# Mutations in a minibinder against a universal stress protein

The target is a universal stress protein family protein from Actinomycetes.

Target sequence: MTILVAHSTTPESAAALEAAYREAERRPGEPIVVFLLDGDAPDVSEAAARGLSVTIERPKEFEKDPVGGVVDAATALDASVLVIGIKHRTATGKLLFGSSAQRILLDATCPVLAVKVAQG

Starting binder sequence: SFSNLSEEEKKEIIKEIKEEGKEVAKEIKSENPEELKREKRAYFLILVVRMLLEKFGRDEVKARPDNFTIEADVPKEYIEELKKFAEEL

The predicted pose of the binder on its target:
Amino acid sequence: MTILVAHSTTPESAAALEAAYREAERRPGEPIVVFLLDGDAPDVSEAAARGLSVTIERPKEFEKDPVGGVVDAATALDASVLVIGIKHRTATGKLLFGSSAQRILLDATCPVLAVKVAQG
Amino acid sequence: SFSNLSEEEKKEIIKEIKEEGKEVAKEIKSENPEELKREKRAYFLILVVRMLLEKFGRDEVKARPDNFTIEADVPKEYIEELKKFAEEL
């Protein structure tokens, strides 16, 4: 089984990656796959220091729906969990889920771990 | 956390979640009746996850969207109550 991370170029995606590292430390032998919804691959060099296996997955060249792609990847990998970041926003302080997070929660057939950015 | 609350406090929170869920459901518009029901359920799940993250100091929440399951410090009877409520939205 595999821990899958839906990654984008947002601050909450860093929190999702860290949560995936913690999940893997609790599940020895489960590799991490980081699926790029957009942008460049994150720095995953910390994984080796923690004894973790991480692979970067990019969308297919003709993929027009990366969010559908990560949901399909979760099925293909038999993912034990799909990790997503959610952003905190607005003057009211309410958490806002982006359209990708909403679609993942709508469409996913595996467990989803929703992570907010840690307040520092 | 949710588990540290009195039974009366737990029931009040579940009531608030349901009431906010009704208000969120009013804002969802879709031309397809089946899609409308699915979106109402999805947005209600999102609301519950948000409430757990915001109000109970949690950094993360695990949910199973396909069967409306939430792995959090919430007794299963309350999760089942929220699940049944979601079917009615």

All structures and outcomes here are computed predictions, and none has been tested by experiment.

1. The first mutant carries R64F, on the binder's strand, where the arginine lies against target P111. It is predicted to bind about as well as the starting design, which remains the running best. The phenylalanine also rests on P111, while binder P65 loses contact with target L105. A ring seems to offer the proline little more than the aliphatic stem of an arginine does.

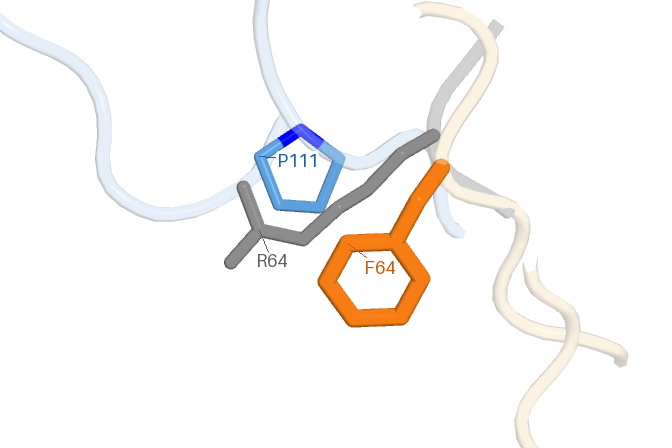
Close-up of R64F beside target P111, with the old side chain in gray, the new one in orange and the target in blue. The close-ups each come from a single predicted structure, whose polar contacts are dashed; the text counts only contacts that most of the models share.

2. Y43F removes the hydroxyl from a tyrosine in the binder's second helix that only grazes target Q102. Relative to the running best, this mutant probably binds about the same, and it is not kept. The phenylalanine settles more closely against Q102, but the hydroxyl apparently matters little either way.

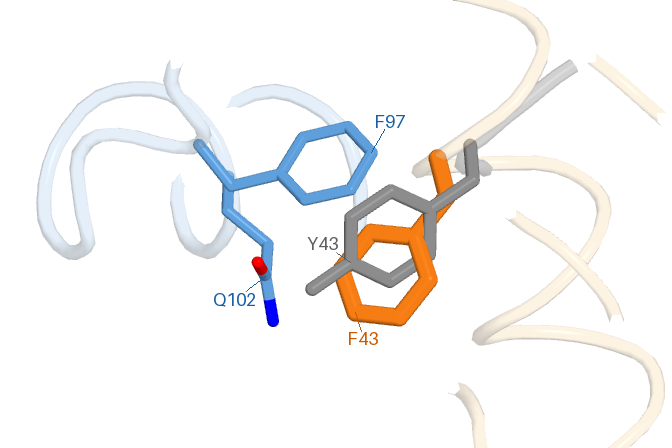
Close-up of Y43F with target F97 and Q102.

3. E20D shortens a glutamate in the binder's first helix that just reaches target K94. The complex is likely no tighter or looser than before, so the running best stands. The aspartate has no stable contact with the target, and elsewhere binder R50 comes to lie against target L96 and F97. The glancing approach to the lysine was probably worth little.

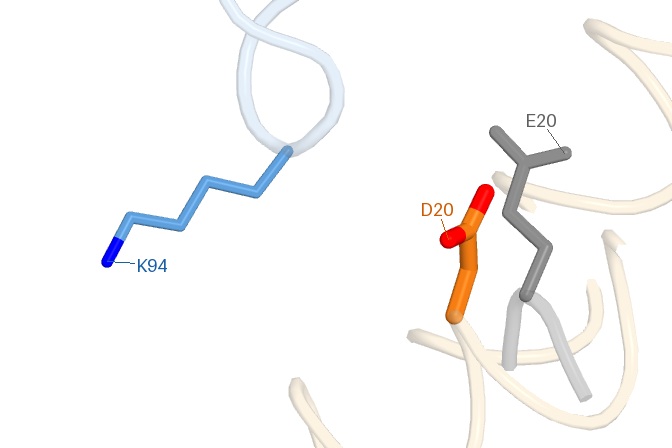
Close-up of E20D with target K94.

4. This mutant combines E54R, A63L and D66I. Binder E54, in the second helix, brushes target L95; A63, on the strand, pairs backbone to backbone with target V112; and D66, in the following loop, skims target A108 and T109. The variant is expected to lose affinity and is dropped. R54 leans on target H88 and hydrogen bonds to it, L63 keeps the strand pairing, and I66 meets T109, but binder L53 loses its backbone hydrogen bond to target K116. That loss may outweigh the new contacts, though no single mutation can be blamed.

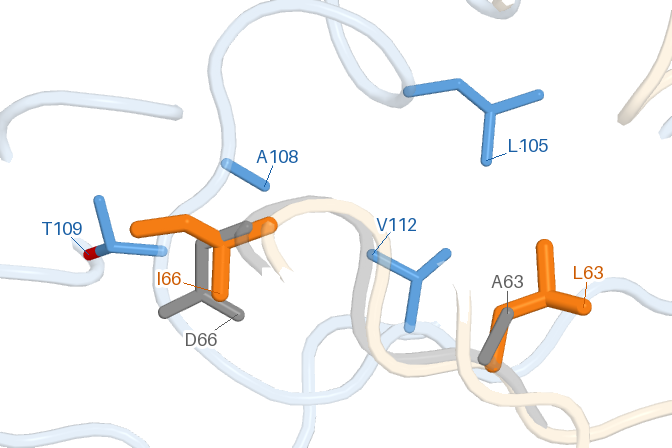
Close-up of A63L and D66I with target L105, A108, T109 and V112.

5. I46T puts a smaller, more polar residue in the second helix, where the isoleucine sits against target Q102 and L105. Taken on its own, it appears neutral for predicted binding and is not carried forward. The threonine touches the same residues, perhaps because it retains the β-branched shape of isoleucine.

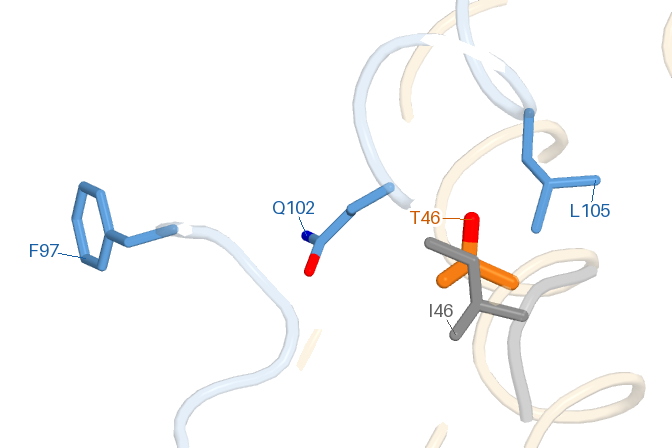
Close-up of I46T with target F97, Q102 and L105.

6. P65S changes the loop residue just after the binder's strand, a proline resting on target L105 and V112. This binder is predicted to outperform the running best by a wide margin and takes its place. The serine hydrogen bonds to the backbone of target L105 and L106. Next door, binder R64 gains a hydrogen bond to the backbone of target T109 and a contact with target C110, while binder R50 meets target F97. Proline has no hydrogen bond donor, so the likely explanation is that serine satisfies backbone groups exposed near the end of the target helix. A less constrained loop may also help R64 settle.

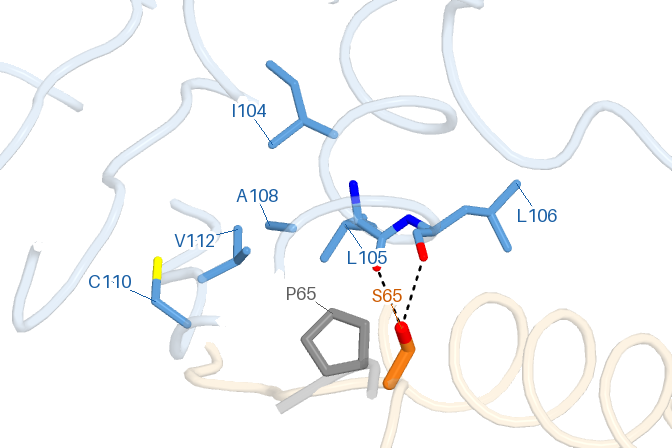
Close-up of P65S with target I104, L105, L106, A108, C110 and V112.

7. With S65 now in place, E39L replaces a glutamate in the second helix that makes no lasting contact with the target. Relative to the running best, it probably binds the same, and it is left behind. The leucine finds no partner either, although binder Y43 gains contact with target Q102 and binder L53 no longer packs against target K116. Extra hydrophobic surface presumably does little where the target does not cover it.

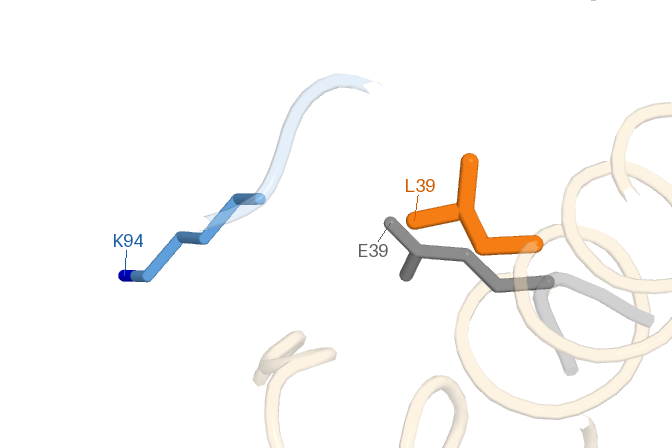
Close-up of E39L with target K94.

8. Y43M exchanges the binder's tyrosine, which in the running best lies against target L106, for a flexible methionine. The resulting complex is likely looser, so the tyrosine stays. Methionine makes only marginal contact with target Q102 and L106. Since phenylalanine is tolerated here, the useful feature seems to be the broad, rigid aromatic ring.

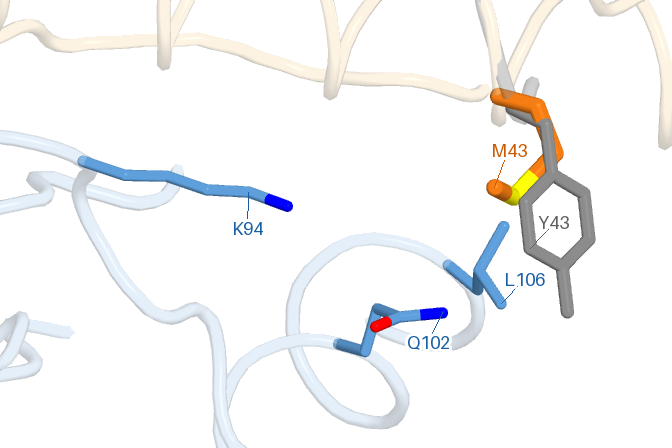
Close-up of Y43M with target K94, Q102 and L106.

9. L53V shortens a leucine in the second helix that nestles against target I86, F97 and K116 and hydrogen bonds to K116 through its backbone. The variant is predicted to lose a great deal of affinity and is discarded. Valine still touches I86 and K116, but the F97 contact and the hydrogen bond are gone. It is probably too short to span this patch, and its β-branch is also less comfortable in a helix.

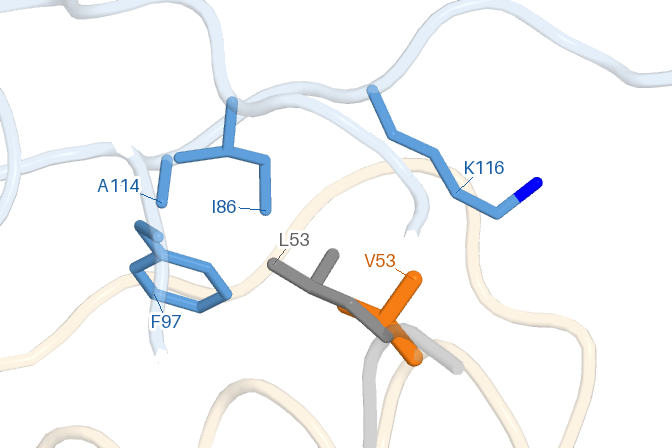
Close-up of L53V with target I86, F97, A114 and K116.

10. E27D trims a glutamate in the binder's first helix that lies alongside target K94. By itself, the mutation appears to make no difference to modelled binding, and the running best is unchanged. The aspartate hardly reaches the lysine. As with E20D, this suggests that contact with K94 contributes little.

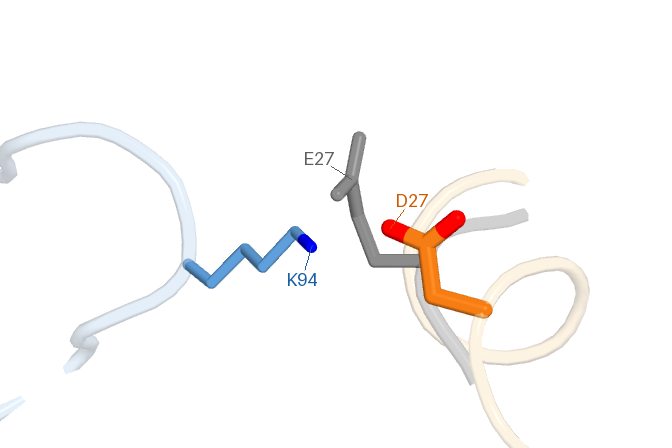
Close-up of E27D with target K94.

11. Here E54R comes with K62M and A63V. Binder E54 lightly touches target H88 and K116; K62 rests on target P111, near the like charge of target R27; and A63 pairs with the backbone of target V112. This binder is predicted to fall far short of the running best and is not kept. R54 only grazes target H88, T90 and T92, M62 shifts to target V81 and L113, and V63 adds side-chain packing to its pairing with V112. The second helix changes partners too: binder I46 loses target F97 and L106, and binder Y43 trades L106 for target L95 and Q102. Binder V24 also reaches L95. Weaker seating of that helix could explain the result. Both this mutant and mutant 4 combine E54R with a larger residue at 63, so those effects cannot be separated.

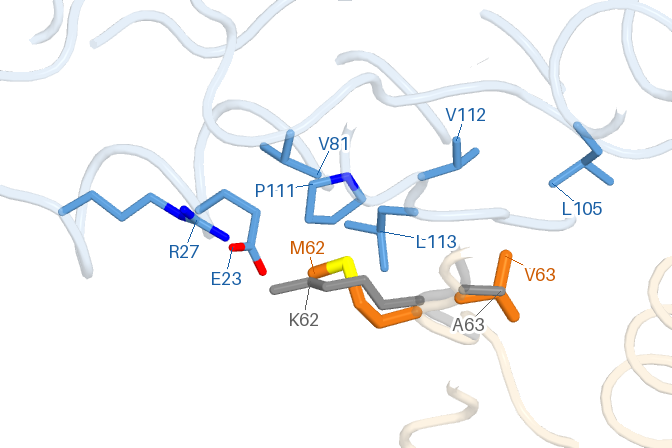
Close-up of K62M and A63V with target residues including R27, V81, P111, V112 and L113.

12. The next mutant carries I28R, I46V and E60Q. Binder I28 is a loop residue with no persistent target contact, and I46 sits against target L96, F97, L105 and L106. On the strand, E60 lies over target L113 and V115, forming a salt bridge with target R22 but also approaching the like charge of target E23. Together the mutations improve predicted affinity, and all three pass into the running best. R28 remains unengaged, V46 contacts target F97, Q102 and L106, and Q60 keeps its packing with neither the salt bridge nor the repulsion. Binder V49 gains target L105, while binder L53 stops packing against target K116. Relief of the repulsion or a better fit of the helix could be responsible, but no mutation is tested alone.

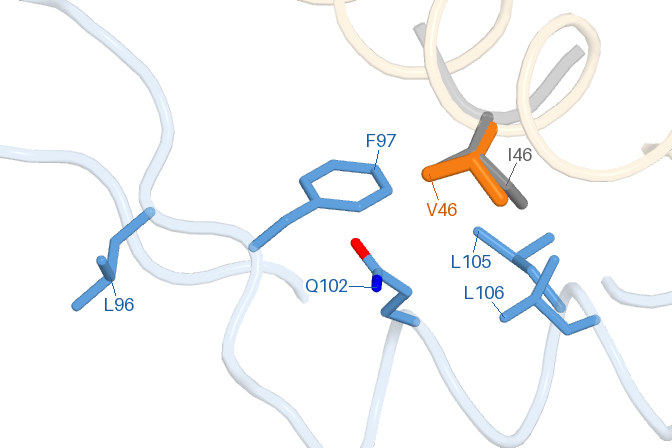
Close-up of I46V with target L96, F97, Q102, L105 and L106.

13. L53Y enlarges the binder leucine that now touches target L95 and F97 and still makes its backbone hydrogen bond to target K116. The complex is likely much looser than with the running best, so leucine is retained. The tyrosine contacts target I86, L95, A114 and K116 and hydrogen bonds to the backbone of A114. However, it gives up F97 and the hydrogen bond to K116, and binder V49 comes off target L105. Valine also forfeits F97 and that bond, which suggests that the site needs the particular size and shape of leucine.

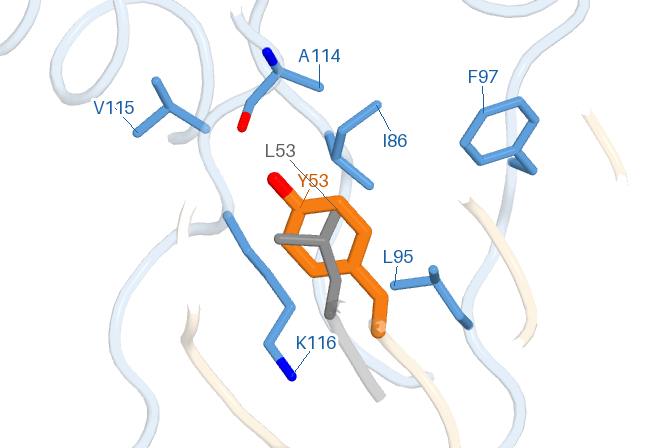
Close-up of L53Y with target I86, L95, F97, A114, V115 and K116.

14. K62M now comes alone. In the running best, this strand lysine lies across target P111 and L113 and forms a salt bridge with target E23, with target R27 nearby. The variant is expected to lose affinity and is set aside. Methionine preserves the packing but cannot make the salt bridge, and binder V49 again loses target L105. A charged tip seems to be worth having here, even with a like charge close by.

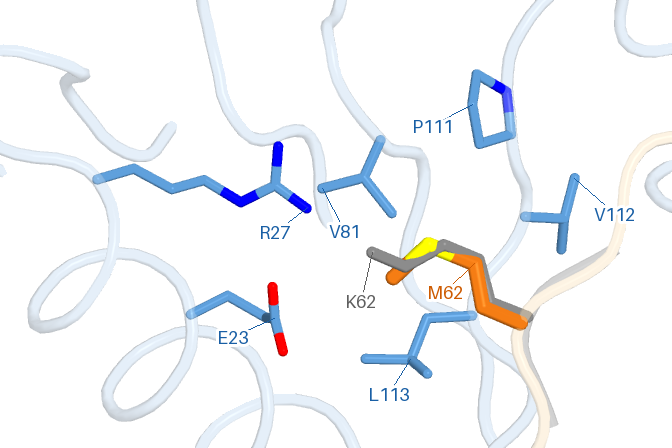
Close-up of K62M with target residues including E23, R27, P111 and L113.

15. R58V changes the loop leading into the binder's strand, where the arginine makes only slight contact with target K116. Taken on its own, it is predicted to favor binding, and the mutant becomes the running best. The backbone of V58 now hydrogen bonds to K116. The side chain's role is probably indirect: removing a long, positively charged residue may let the loop and the lysine approach each other.

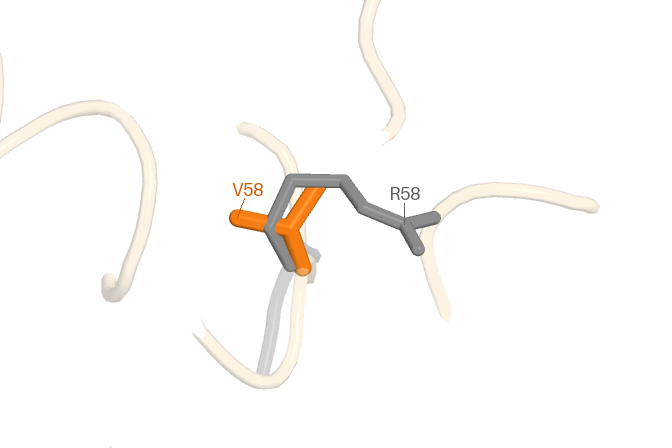
Close-up of R58V, with no target residue near enough to be drawn.

16. This mutant combines Y43F, K62E and R64N. Binder Y43 rests on target L106, and K62 touches target P111 and pairs with target E23, close to target R27. Binder R64 lies against target C110 and P111 and hydrogen bonds to the backbone of target T109. The combination leaves predicted affinity about where it was and is not adopted. F43 keeps L106, while E62 lies on target P111 and L113 and forms a salt bridge with R27, with E23 now the like charge. N64 retains only P111, and binder S65 loses its hydrogen bond to L106. Position 62 seems able to find a partner with either charge, although gains and losses among these mutations may cancel.

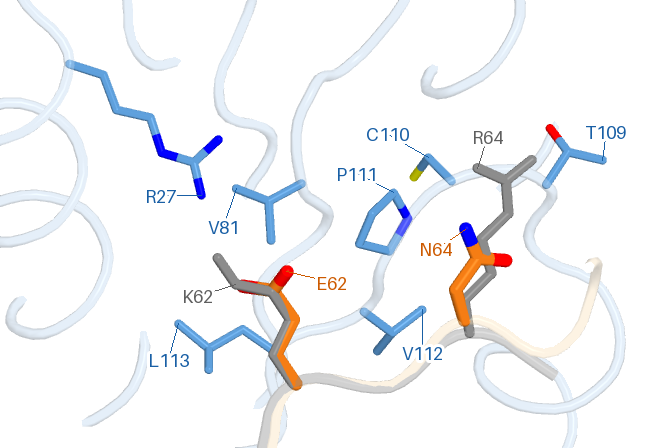
Close-up of K62E and R64N with target residues including R27, T109, C110, P111 and L113.

The best design overall is mutant 15, which carries I28R, I46V, R58V, E60Q and P65S and is predicted to bind far better than the starting design.

Final binder sequence: SFSNLSEEEKKEIIKEIKEEGKEVAKERKSENPEELKREKRAYFLVLVVRMLLEKFGVDQVKARSDNFTIEADVPKEYIEELKKFAEEL

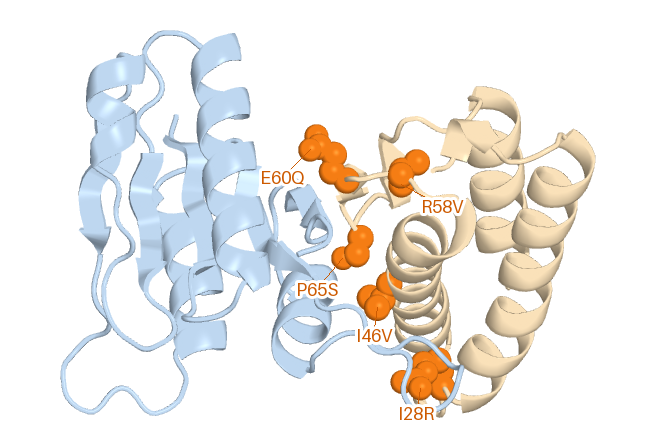
The whole final complex, with the target in pale blue, the binder in pale orange and the side chains that differ from the start as orange spheres.

For this target, the predictions favor a binder that pairs with the target's strand and is secured by hydrogen bonds at both ends. The backbones of binder D59, V61 and A63 pair with target K116, A114 and V112, respectively. At one end, serine in place of proline at binder position 65 engages the backbone of target L105 and L106 and gives the largest predicted gain. At the other, valine is preferred to arginine at binder position 58, whose backbone joins that of L53 in holding target K116. Along the strand, the predictions favor a charged residue at binder position 62, near target E23 and R27. Glutamine at 60 fits over target L113 and V115, though its own contribution is unresolved.

The binder's second helix covers the hydrophobic patch around target F97, L105 and L106. Here the predictions favor an aromatic ring at binder position 43 and leucine at 53, and they accept several β-branched residues at 46. They argue against valine or tyrosine at 53, methionine at 43 or 62 and, less certainly, arginine at 54 together with a residue larger than alanine at 63.